Q: An arginine sits on a helix of the target, a YHS domain-containing protein from Chloroflexota, with leucines and acidic residues nearby. What does an antibody Fv need to fit that surface?

The target sequence is: MSVAIDPVCGMEVEIHDEALTATIDVASLSVATQPGRTAGAPDPNVAGGERFWFCGRGCLLDFQDEPERFLDAGFQPSGM

The starting Fv is: VH: QVQLQQSGAELVRPGTSVKISCKASGYTFSDEYIGWVKQRPGHGLEWIGDIDPGDGKPNYNEKFKGKATLTADTSSSTAYMQLSSLTSEDSAVYFCATYINSVTYWGQGTTLTVSS VL: DIQMTQSSSSFSVSLGDRTTITCKASEDINNHLAWFQQKPGNAPRLLISGVSNLQTGVPSRFSGSGSGKDYTLSITSLQTEDVATYYCQQDRSAVVTFGGGTKLEIK

Folding the sequences together gives this model.
């Protein structure tokens, strides 16, 4: 039973085959080398890609719109 | 400018299948989810599911599993929804939609009429 | 699934009046609430996201409020172009759901 933290709202998400997830090319983002930034799971199928999990579609869509905002070390999730 | 152009109206018989297309332009197709919504008179709006064109993985409302099949073709920037085993309950207007920079963009709608 | 209930299916309202449309969620949706406007023959139009954030081009007479399970769309000084059906929508969960819609009509 694995869990991840939704990078937008900060809630725990159970990892399973039908979970809401996205892989982002984090290596191409300016935040990629920032110390203390939020990190996803490395995706072996996407070089420089990191996988994230979401509790709902709203968080997924917000994250895809502004991934650097939610990955920044100074970001504080609103749901926690 | 972002546009979603859907295929035209369909008149079909019960028990058949139909495939509705949603052609995207004005943005990077593989970067944004495409959602599908059903609207029948008196039933409001129902979310069918969505698909990430980047990896081809759909997510379905459980109510529509087995009824709807969502696919995407990145070479043509077109998303598809196939509806199978059609009945009169499938007669509706179907919309595709995408969400980019806090704006929702909608296709013009595709009217499906299932008639014996 | 999270059920979204709009208790009134229609209102008849006079031009220039204030009207309020309510939406109740079956569980806390943590402000993941949007309002859509739809006129016959058209696709829905996003009016408000995140409870209270007006979309570009939406008149300031529209506003949204609420939290938890209870949310409200307000229209002050109703105009003829506001005649439409209004839907609330939650996307807090993996399954997106809409309210049943509230149709505004002019008396």
């Amino acid at each position: 039973m694995s869990v991840a933290i939704d990078p937008v709202c900060g809630m725990e998400v159970e990892i399973h085959d039908e979970a809401l997830t996205a892989t982002i090319d984090v290596a191409s983002l300016s935040v990629a080398t920032q110390p203390g930034r939020t990190a996803g799971a490395p995706d072996p199928n996407v070089a420089g890609g990191e996988r994230f999990w979401f509790c709902g579609r709203g968080c997924l869509l917000d994250f895809q719109d502004e991934p650097e905002r939610f990955l920044d070390a100074g970001f504080q999730p609103s749901g926690m | 400018q972002v546009q979603l152009q859907q295929s035209g109206a369909e008149l079909v018989r019960p028990g058949t299948s139909v495939k509705i297309s949603c052609k995207a332009s004005g943005y990077t197709f593989s970067d944004e989810y495409i959602g599908w919504v059903k609207q029948r008179p008196g039933h409001g709006l129902e979310w069918i599911g969505d698909i990430d064109p980047g990896d081809g993985k759909p997510n379905y409302n459980e109510k529509f599993k087995g009824k709807a099949t969502l696919t995407a073709d990145t070479s043509s920037s077109t998303a598809y929804m196939q509806l199978s085993s059609l009945t009169s309950e499938d007669s509706a207007v179907y919309f595709c939609a995408t969400y980019i920079n806090s704006v929702t963009y909608w296709g013009q709608g595709t009217t499906l009429t299932v008639s014996s | 699934d999270i059920q979204m209930t709009q208790s009134s299916s229609s209102f008849s309202v006079s031009l220039g009046d204030r009207t309020t449309i309510t939406c109740k969620a079956s569980e806390d949706i943590n402000n993941h609430l949007a309002w859509f406007q739809q006129k016959p023959g058209n696709a829905p139009r996003l009016l408000i996201s995140g409870v209270s954030n007006l979309q570009t081009g939406v008149p300031s007479r529209f506003s949204g409020s609420g939290s938890g399970k209870d949310y409200t769309l307000s229209i002050t000084s109703l105009q003829t172009e506001d005649v439409a059906t209004y839907y609330c929508q939650q996307d807090r969960s993996a399954v997106v759901t809409f309210g049943g819609g509230t149709k505004l009509e002019i008396k």

A: Every structure and outcome here comes from a computer model, so each effect is a likely prediction that no measurement has checked. Binder residues carry HC or LC, for heavy or light chain, and the others belong to the target. Numbering runs sequentially along each chain. The reference is the best design so far, initially the starting Fv.

Q: Tell me what HC Tyr33→Gly, in CDR-H1, does to predicted affinity.

A: The starting Fv has no reliable placement on the target, so the tyrosine's partners are unknown. The change lowers predicted affinity and is dropped. The mutant cannot be placed either, leaving no contacts to explain why.

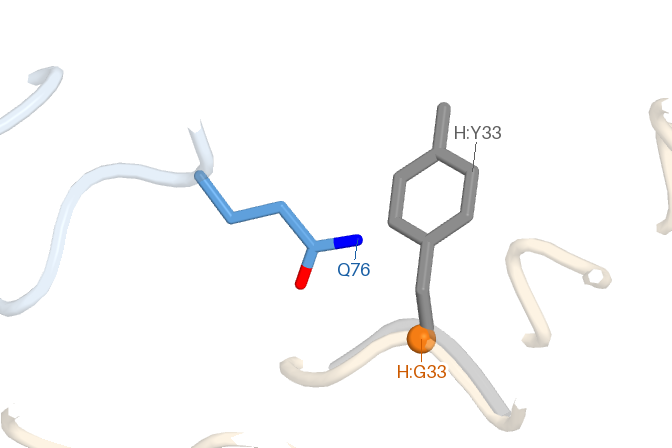
HC Tyr33→Gly is shown with target Gln76, the old binder laid onto the new pose, with the old side chain gray, the new one orange and the target blue. In every panel, a dashed line is a polar contact in that particular model; a bond that most other predictions lack is treated as absent in the text.

Q: Relative to the reference, would HC Asp52→Asn, in CDR-H2, be expected to raise or lower binding?

A: The aspartate's contacts are equally uncertain. The change is predicted to raise binding, and this mutant becomes the reference. It has a defined pose, with the asparagine just grazing Thr21. Shedding a negative charge may help against an acidic target, but so faint a contact explains little.

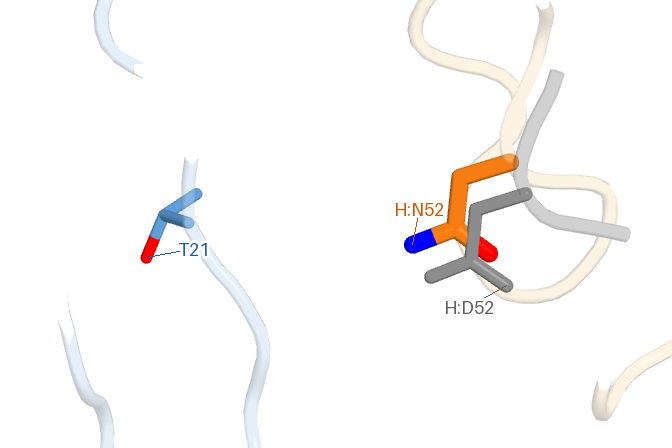
HC Asp52→Asn is shown with target Thr21.

Q: What verdict would you give HC Glu32→Arg, in CDR-H1?

A: The glutamate has no consistent partner. The verdict is neutral: predicted binding is flat, and the reference stands. The arginine does form a salt bridge with Asp65, so a new charge pair need not bring a gain.

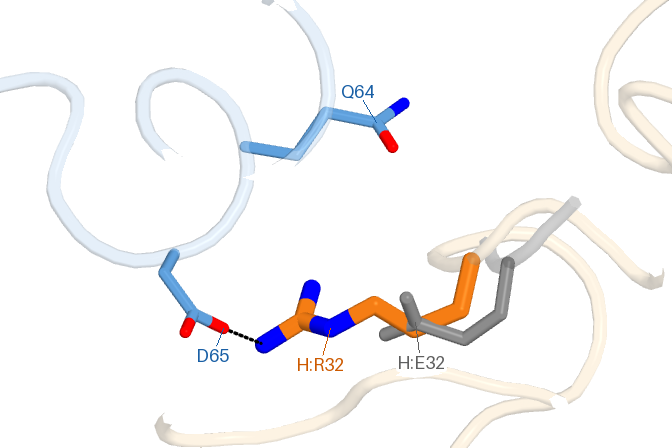
HC Glu32→Arg is shown with target Gln64 and Asp65.

Q: Does LC His32→Tyr, in CDR-L1, weaken or strengthen the modelled association?

A: The histidine rests against Gly58. The change is predicted to strengthen the association and is kept. Tyrosine still covers Gly58, reaches Met80 and hydrogen-bonds to Asp62, although the HC Ser102 backbone loses its bond to Asp65. Glycine leaves room for a flat ring, and the larger ring probably fills it better.

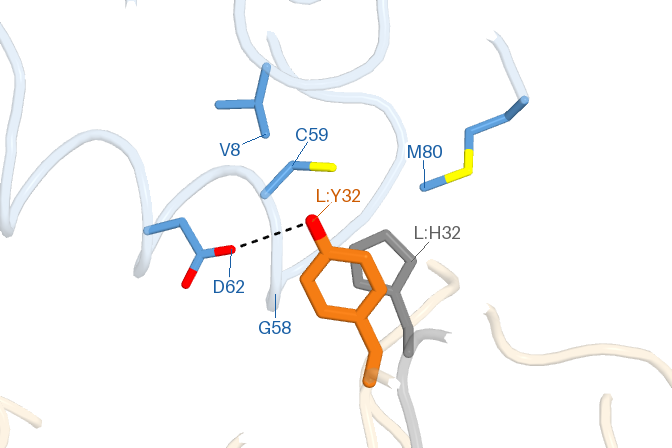
LC His32→Tyr is shown with target Val8, Gly58, Cys59, Asp62 and Met80.

Q: Tell me what HC Asp55→Gln does to computed affinity.

A: This CDR-H2 aspartate forms a salt bridge with Arg51. Predicted affinity is unchanged, so it stays. Glutamine bonds to the Thr23 backbone instead, HC Tyr33 trades Leu20 for Gln64, and HC Lys57 bonds to the Asp17 backbone. Hydrogen bonds from HC Asn59 to Glu18 and HC Ser102 to Asp65 disappear. The gains and losses seem to cancel.

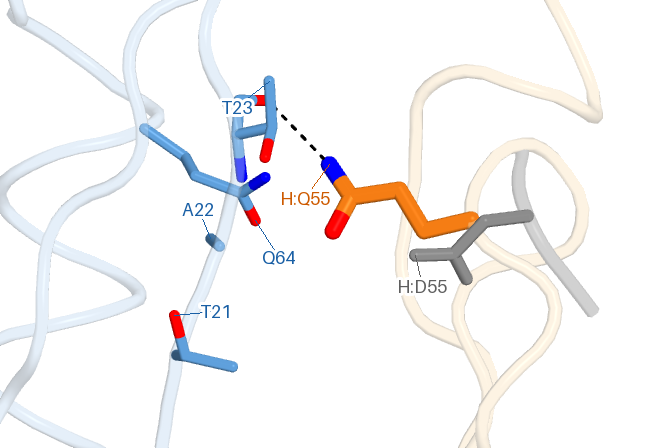
HC Asp55→Gln is shown with target Thr21, Ala22, Thr23 and Gln64, the old binder laid onto the new pose.

Q: Would LC Tyr32→Asn be expected to raise or lower binding?

A: That tyrosine contacts Gly58, Met80 and Asp62. The change sharply lowers predicted binding and is discarded. No dependable pose remains. Asparagine can hydrogen-bond, but presumably cannot replace the ring's reach and packing surface.

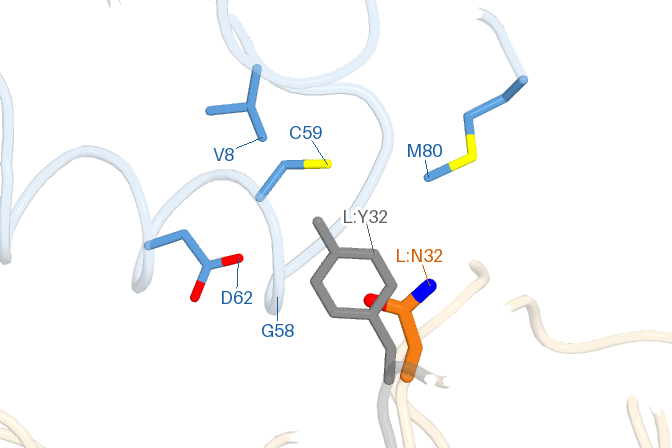
LC Tyr32→Asn is laid onto the earlier pose, with target Val8, Gly58, Cys59, Asp62 and Met80.

Q: What is your verdict on HC Asn59→Gln, in CDR-H2?

A: The asparagine hydrogen-bonds to the Glu18 backbone. The prediction is neutral, with binding flat, and the reference holds. Glutamine makes the same bond, which suggests that either length of amide serves.

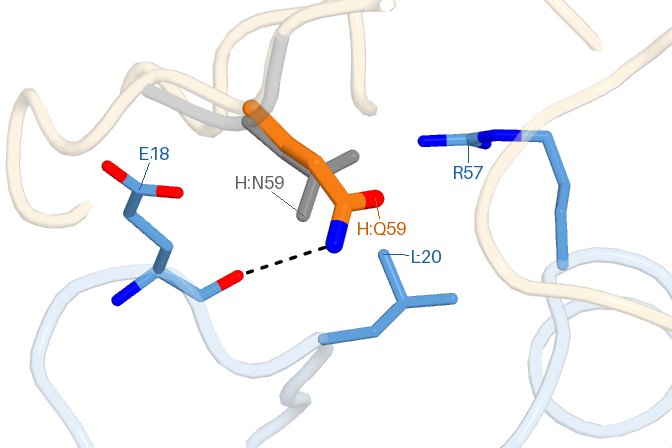
HC Asn59→Gln is shown with target Glu18, Leu20 and Arg57.

Q: Does HC Tyr99→Phe, in CDR-H3, weaken or strengthen the predicted association?

A: The tyrosine lies against Leu61. In the model the change does neither, so tyrosine remains. Phenylalanine meets Leu61 too, and the hydroxyl apparently adds little in this reference.

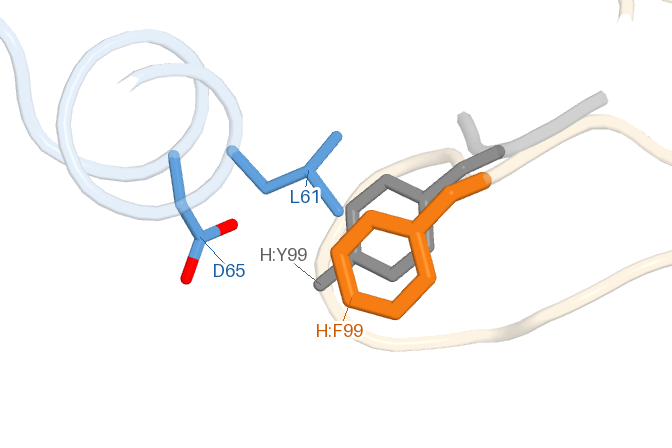
HC Tyr99→Phe is shown with target Leu61 and Asp65.

Q: Tell me what HC Asp50→Asn does to expected affinity.

A: This CDR-H2 aspartate forms a salt bridge with Arg57, the arginine on the helix. Predicted affinity falls steeply, and the change is rejected. The Fv can no longer be placed with confidence. Asparagine is nearly the same size, so the missing charge is the likely cause.

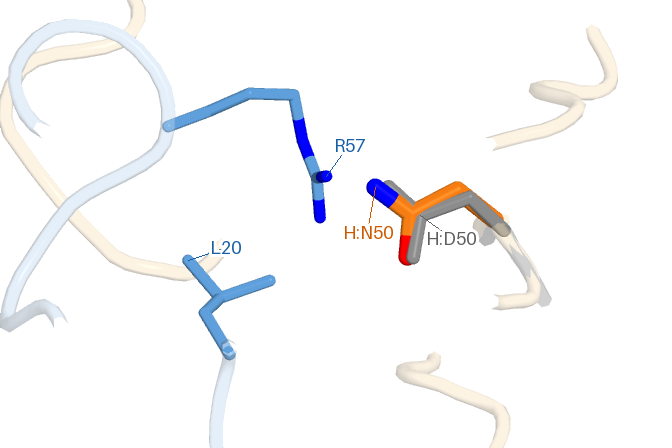
HC Asp50→Asn is laid onto the earlier pose, with target Leu20 and Arg57.

Q: Relative to the present reference, would HC Glu32→Arg be expected to raise or lower binding?

A: Here the glutamate brushes Gln64. The change raises predicted binding, and it is carried forward. Arginine settles against Gln64 and the HC Ser102 backbone regains its bond to Asp65, while LC Tyr32 loses its bond to Asp62. The same change is neutral with histidine at LC position 32, so its value seems to depend on how the light chain sits.

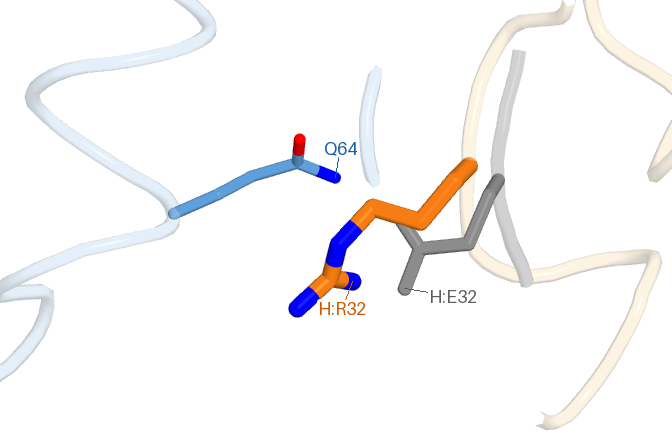
HC Glu32→Arg is shown with target Gln64.

Q: What verdict would you give HC Asn101→Leu, in CDR-H3?

A: The asparagine only skims Asp65. The verdict is neutral: computed binding is flat, and the change is left out. Leucine skims Asp65 too, probably too lightly to bury much surface. LC Tyr32 recovers its bond to Asp62 without evident benefit.

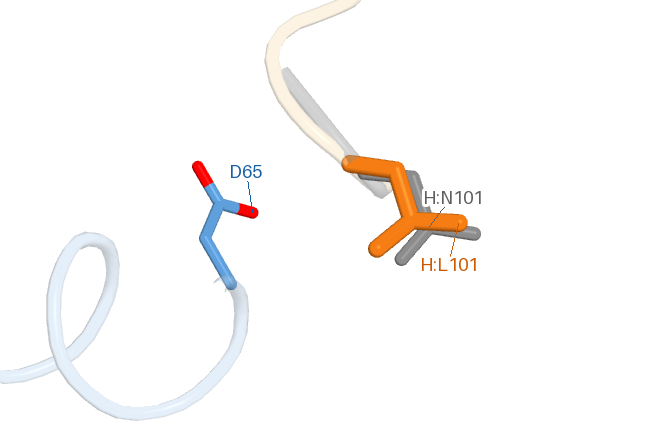
HC Asn101→Leu is shown with target Asp65.

Q: Does LC Ser93→Thr, in CDR-L3, weaken or strengthen the predicted association?

A: The serine's backbone hydrogen-bonds to that of Arg57. The change strengthens the modelled association and joins the reference. The backbone bond persists, and HC Tyr99 now leans on Asp65. Branched threonine may steady the loop, though its own contacts do not explain the gain.

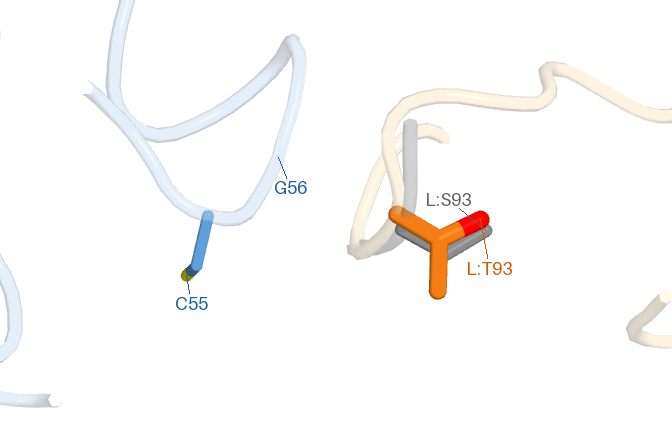
LC Ser93→Thr is shown with target Cys55 and Gly56.

Q: Tell me what LC Asp91→Ser, in the same loop, does to predicted affinity.

A: The aspartate nestles against Arg57 and Gly58, bonding to both backbone to backbone. The change lowers expected affinity and is dropped. Serine keeps the backbone bonds and the packing against Arg57, but loses the packing against Gly58. Its smaller size may be responsible, as may the loss of charge near the arginine.

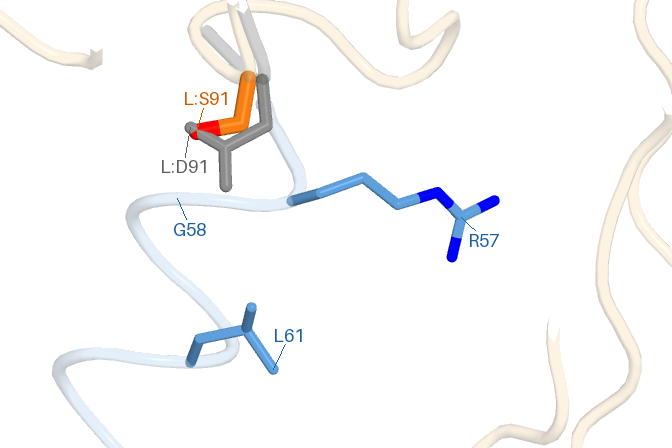
LC Asp91→Ser is shown with target Arg57, Gly58 and Leu61.

Q: Would HC Tyr99→Asp/HC Asn101→Lys/LC Val96→Pro be expected to raise or lower binding?

A: HC Tyr99 lies against Leu61 and Asp65 and hydrogen-bonds to the latter. HC Asn101 grazes Asp65, and LC Val96, in CDR-L3, touches Arg57. Together the changes are predicted to raise binding, and all are kept.

HC Asp99 forms a salt bridge with Arg57 while still touching Leu61. HC Lys101 hydrogen-bonds with Asp65, using its own backbone and the target's, and LC Pro96 stays against Arg57. Elsewhere, HC Arg32 gains a salt bridge with Asp65, and the HC Tyr60 backbone bonds to Glu18. Better charge matching is a plausible reason, but no single change can take the credit from this mutant.

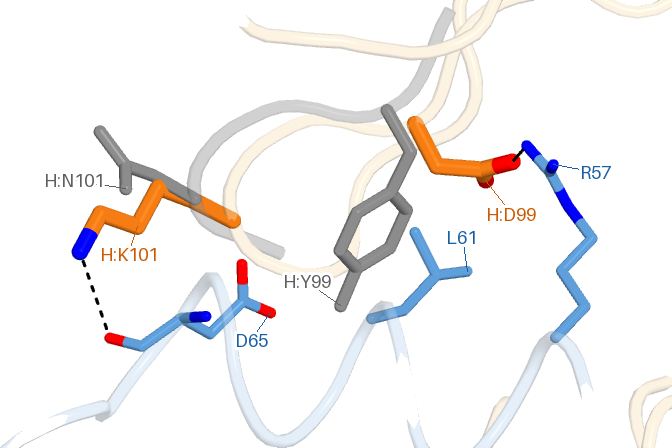
HC Tyr99→Asp/HC Asn101→Lys is shown with target Arg57, Leu61 and Asp65.

Q: What is your verdict on HC Asp99→Asn?

A: The aspartate pairs with Arg57 and touches Leu61. The verdict is unfavourable: predicted binding goes down, so aspartate stays. Asparagine keeps Leu61 but loses the salt bridge, while HC Asn59 replaces HC Tyr60 in bonding to Glu18. With shape nearly unchanged, this suggests that the charge itself contributes.

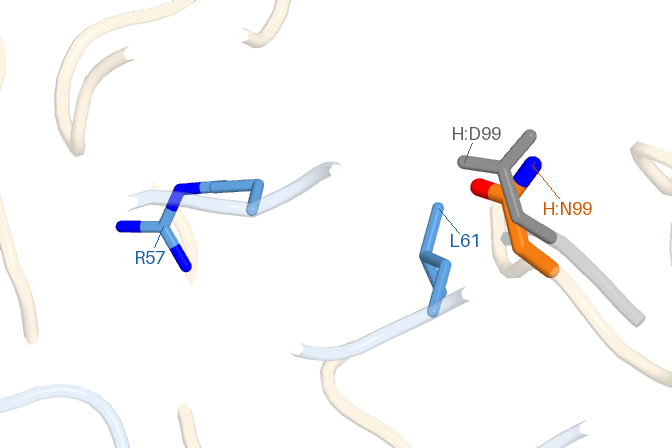
HC Asp99→Asn is shown with target Arg57 and Leu61.

Q: Does HC Tyr33→His weaken or strengthen the modelled association?

A: The tyrosine sits against Leu20 and Leu60 and hydrogen-bonds to the Thr21 backbone. The change is expected to do neither, and is not adopted. Histidine keeps Leu60 and Thr21, HC Asn59 picks up Leu20, and HC Arg32 bonds to the Gln64 backbone. Links from HC Lys57 to Asp17, HC Tyr60 to Glu18 and the HC Ser102 side chain to Asp65 are lost. A smaller polar ring seems sufficient, whereas glycine, in the starting Fv, does not.

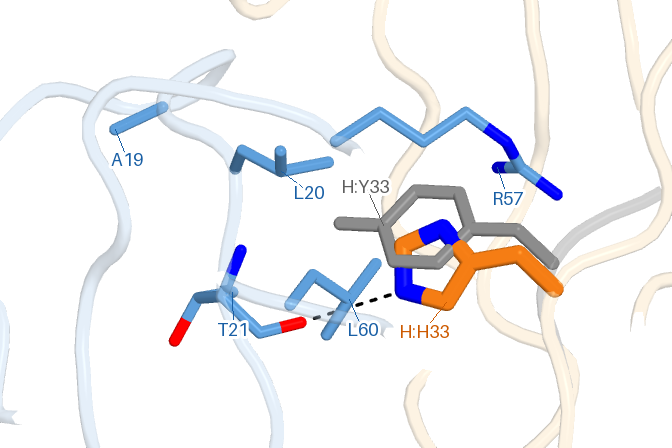
HC Tyr33→His is shown with target Ala19, Leu20, Thr21, Arg57 and Leu60.

Q: Tell me what HC Asp99→Glu does to computed affinity.

A: The aspartate's partners are again Arg57 and Leu61. The change greatly lowers predicted affinity and is rejected. Glutamate touches Leu61 but makes no salt bridge, despite its charge. HC Tyr60 lets go of Glu18, and LC Tyr32 and LC Arg92 lose Met80. The extra methylene probably misplaces the carboxylate and disturbs the wider fit.

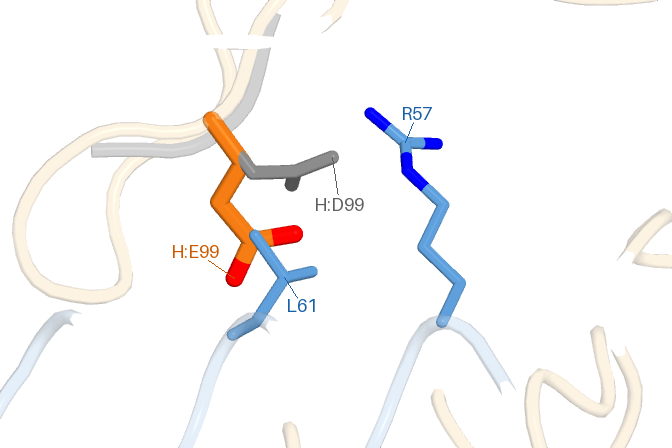
HC Asp99→Glu is shown with target Arg57 and Leu61.

Q: Relative to the reference, would HC Tyr33→Trp/LC Tyr32→Trp/LC Thr93→Tyr be expected to raise or lower binding?

A: HC Tyr33 contacts Leu20, Leu60 and Thr21. LC Tyr32 covers Gly58, Cys59 and Met80, and LC Thr93 shares a backbone bond with Arg57. The changes are predicted to lower binding by a wide margin, and none is kept. No trustworthy pose emerges. The added bulk may crowd the interface, but the blame cannot be assigned to any one change.

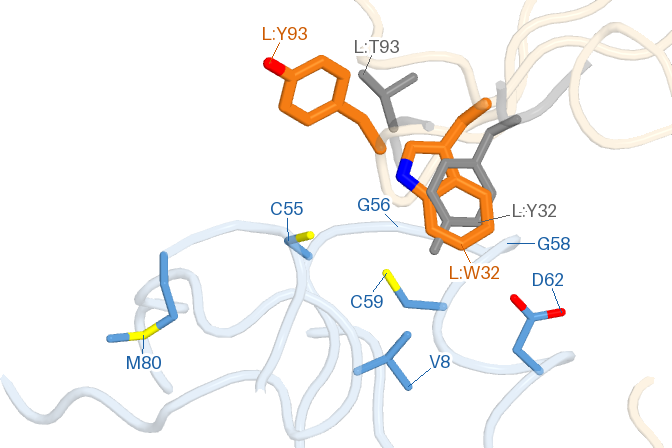
LC Tyr32→Trp/LC Thr93→Tyr is shown with target Val8, Cys55, Gly56, Gly58, Cys59, Asp62 and Met80.

Q: Which design comes out best overall?

A: The one carrying HC Glu32→Arg/HC Asp52→Asn/HC Tyr99→Asp/HC Asn101→Lys/LC His32→Tyr/LC Ser93→Thr/LC Val96→Pro. It is predicted to bind far better than the starting Fv, with a confidently modelled interface.

Its sequence is: VH: QVQLQQSGAELVRPGTSVKISCKASGYTFSDRYIGWVKQRPGHGLEWIGDINPGDGKPNYNEKFKGKATLTADTSSSTAYMQLSSLTSEDSAVYFCATDIKSVTYWGQGTTLTVSS VL: DIQMTQSSSSFSVSLGDRTTITCKASEDINNYLAWFQQKPGNAPRLLISGVSNLQTGVPSRFSGSGSGKDYTLSITSLQTEDVATYYCQQDRTAVPTFGGGTKLEIK

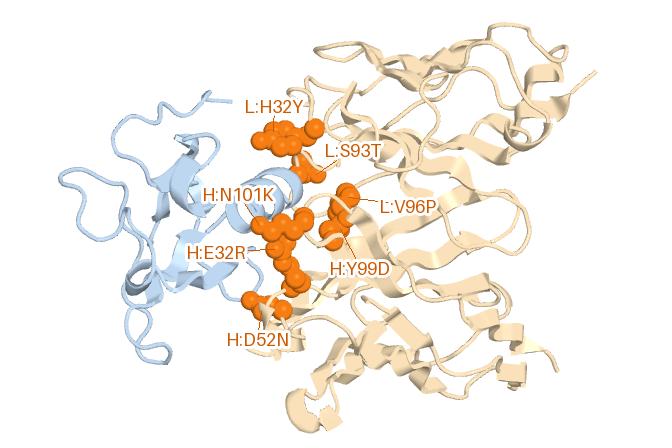
The whole final complex is shown with the target pale blue, the binder pale orange and the side chains that differ from the start as orange spheres.

Q: What does this target want from a binder?

A: The predictions favor surrounding Arg57, with aspartates at HC positions 50 and 99 for its charge, HC Trp47 and LC Pro96 packed against it, and LC Asp91 and LC Thr93 holding its backbone. They also favor rings on either side: tyrosine at LC position 32 over Gly58 and Met80, and tyrosine or histidine at HC position 33 by Leu60 and Thr21. Near Gln64 and Asp65, the preferred design has HC Arg32, whose benefit depends on context, and HC Lys101, whose separate effect is unknown. At HC position 52, neutral asparagine is preferred to aspartate.

The predictions argue against neutralizing either heavy-chain aspartate at Arg57, lengthening HC Asp99, shrinking LC Asp91 to serine, replacing either ring with a small residue, or introducing several bulky aromatics at once. Glutamine at HC position 55 or 59 appears tolerated, with no predicted gain.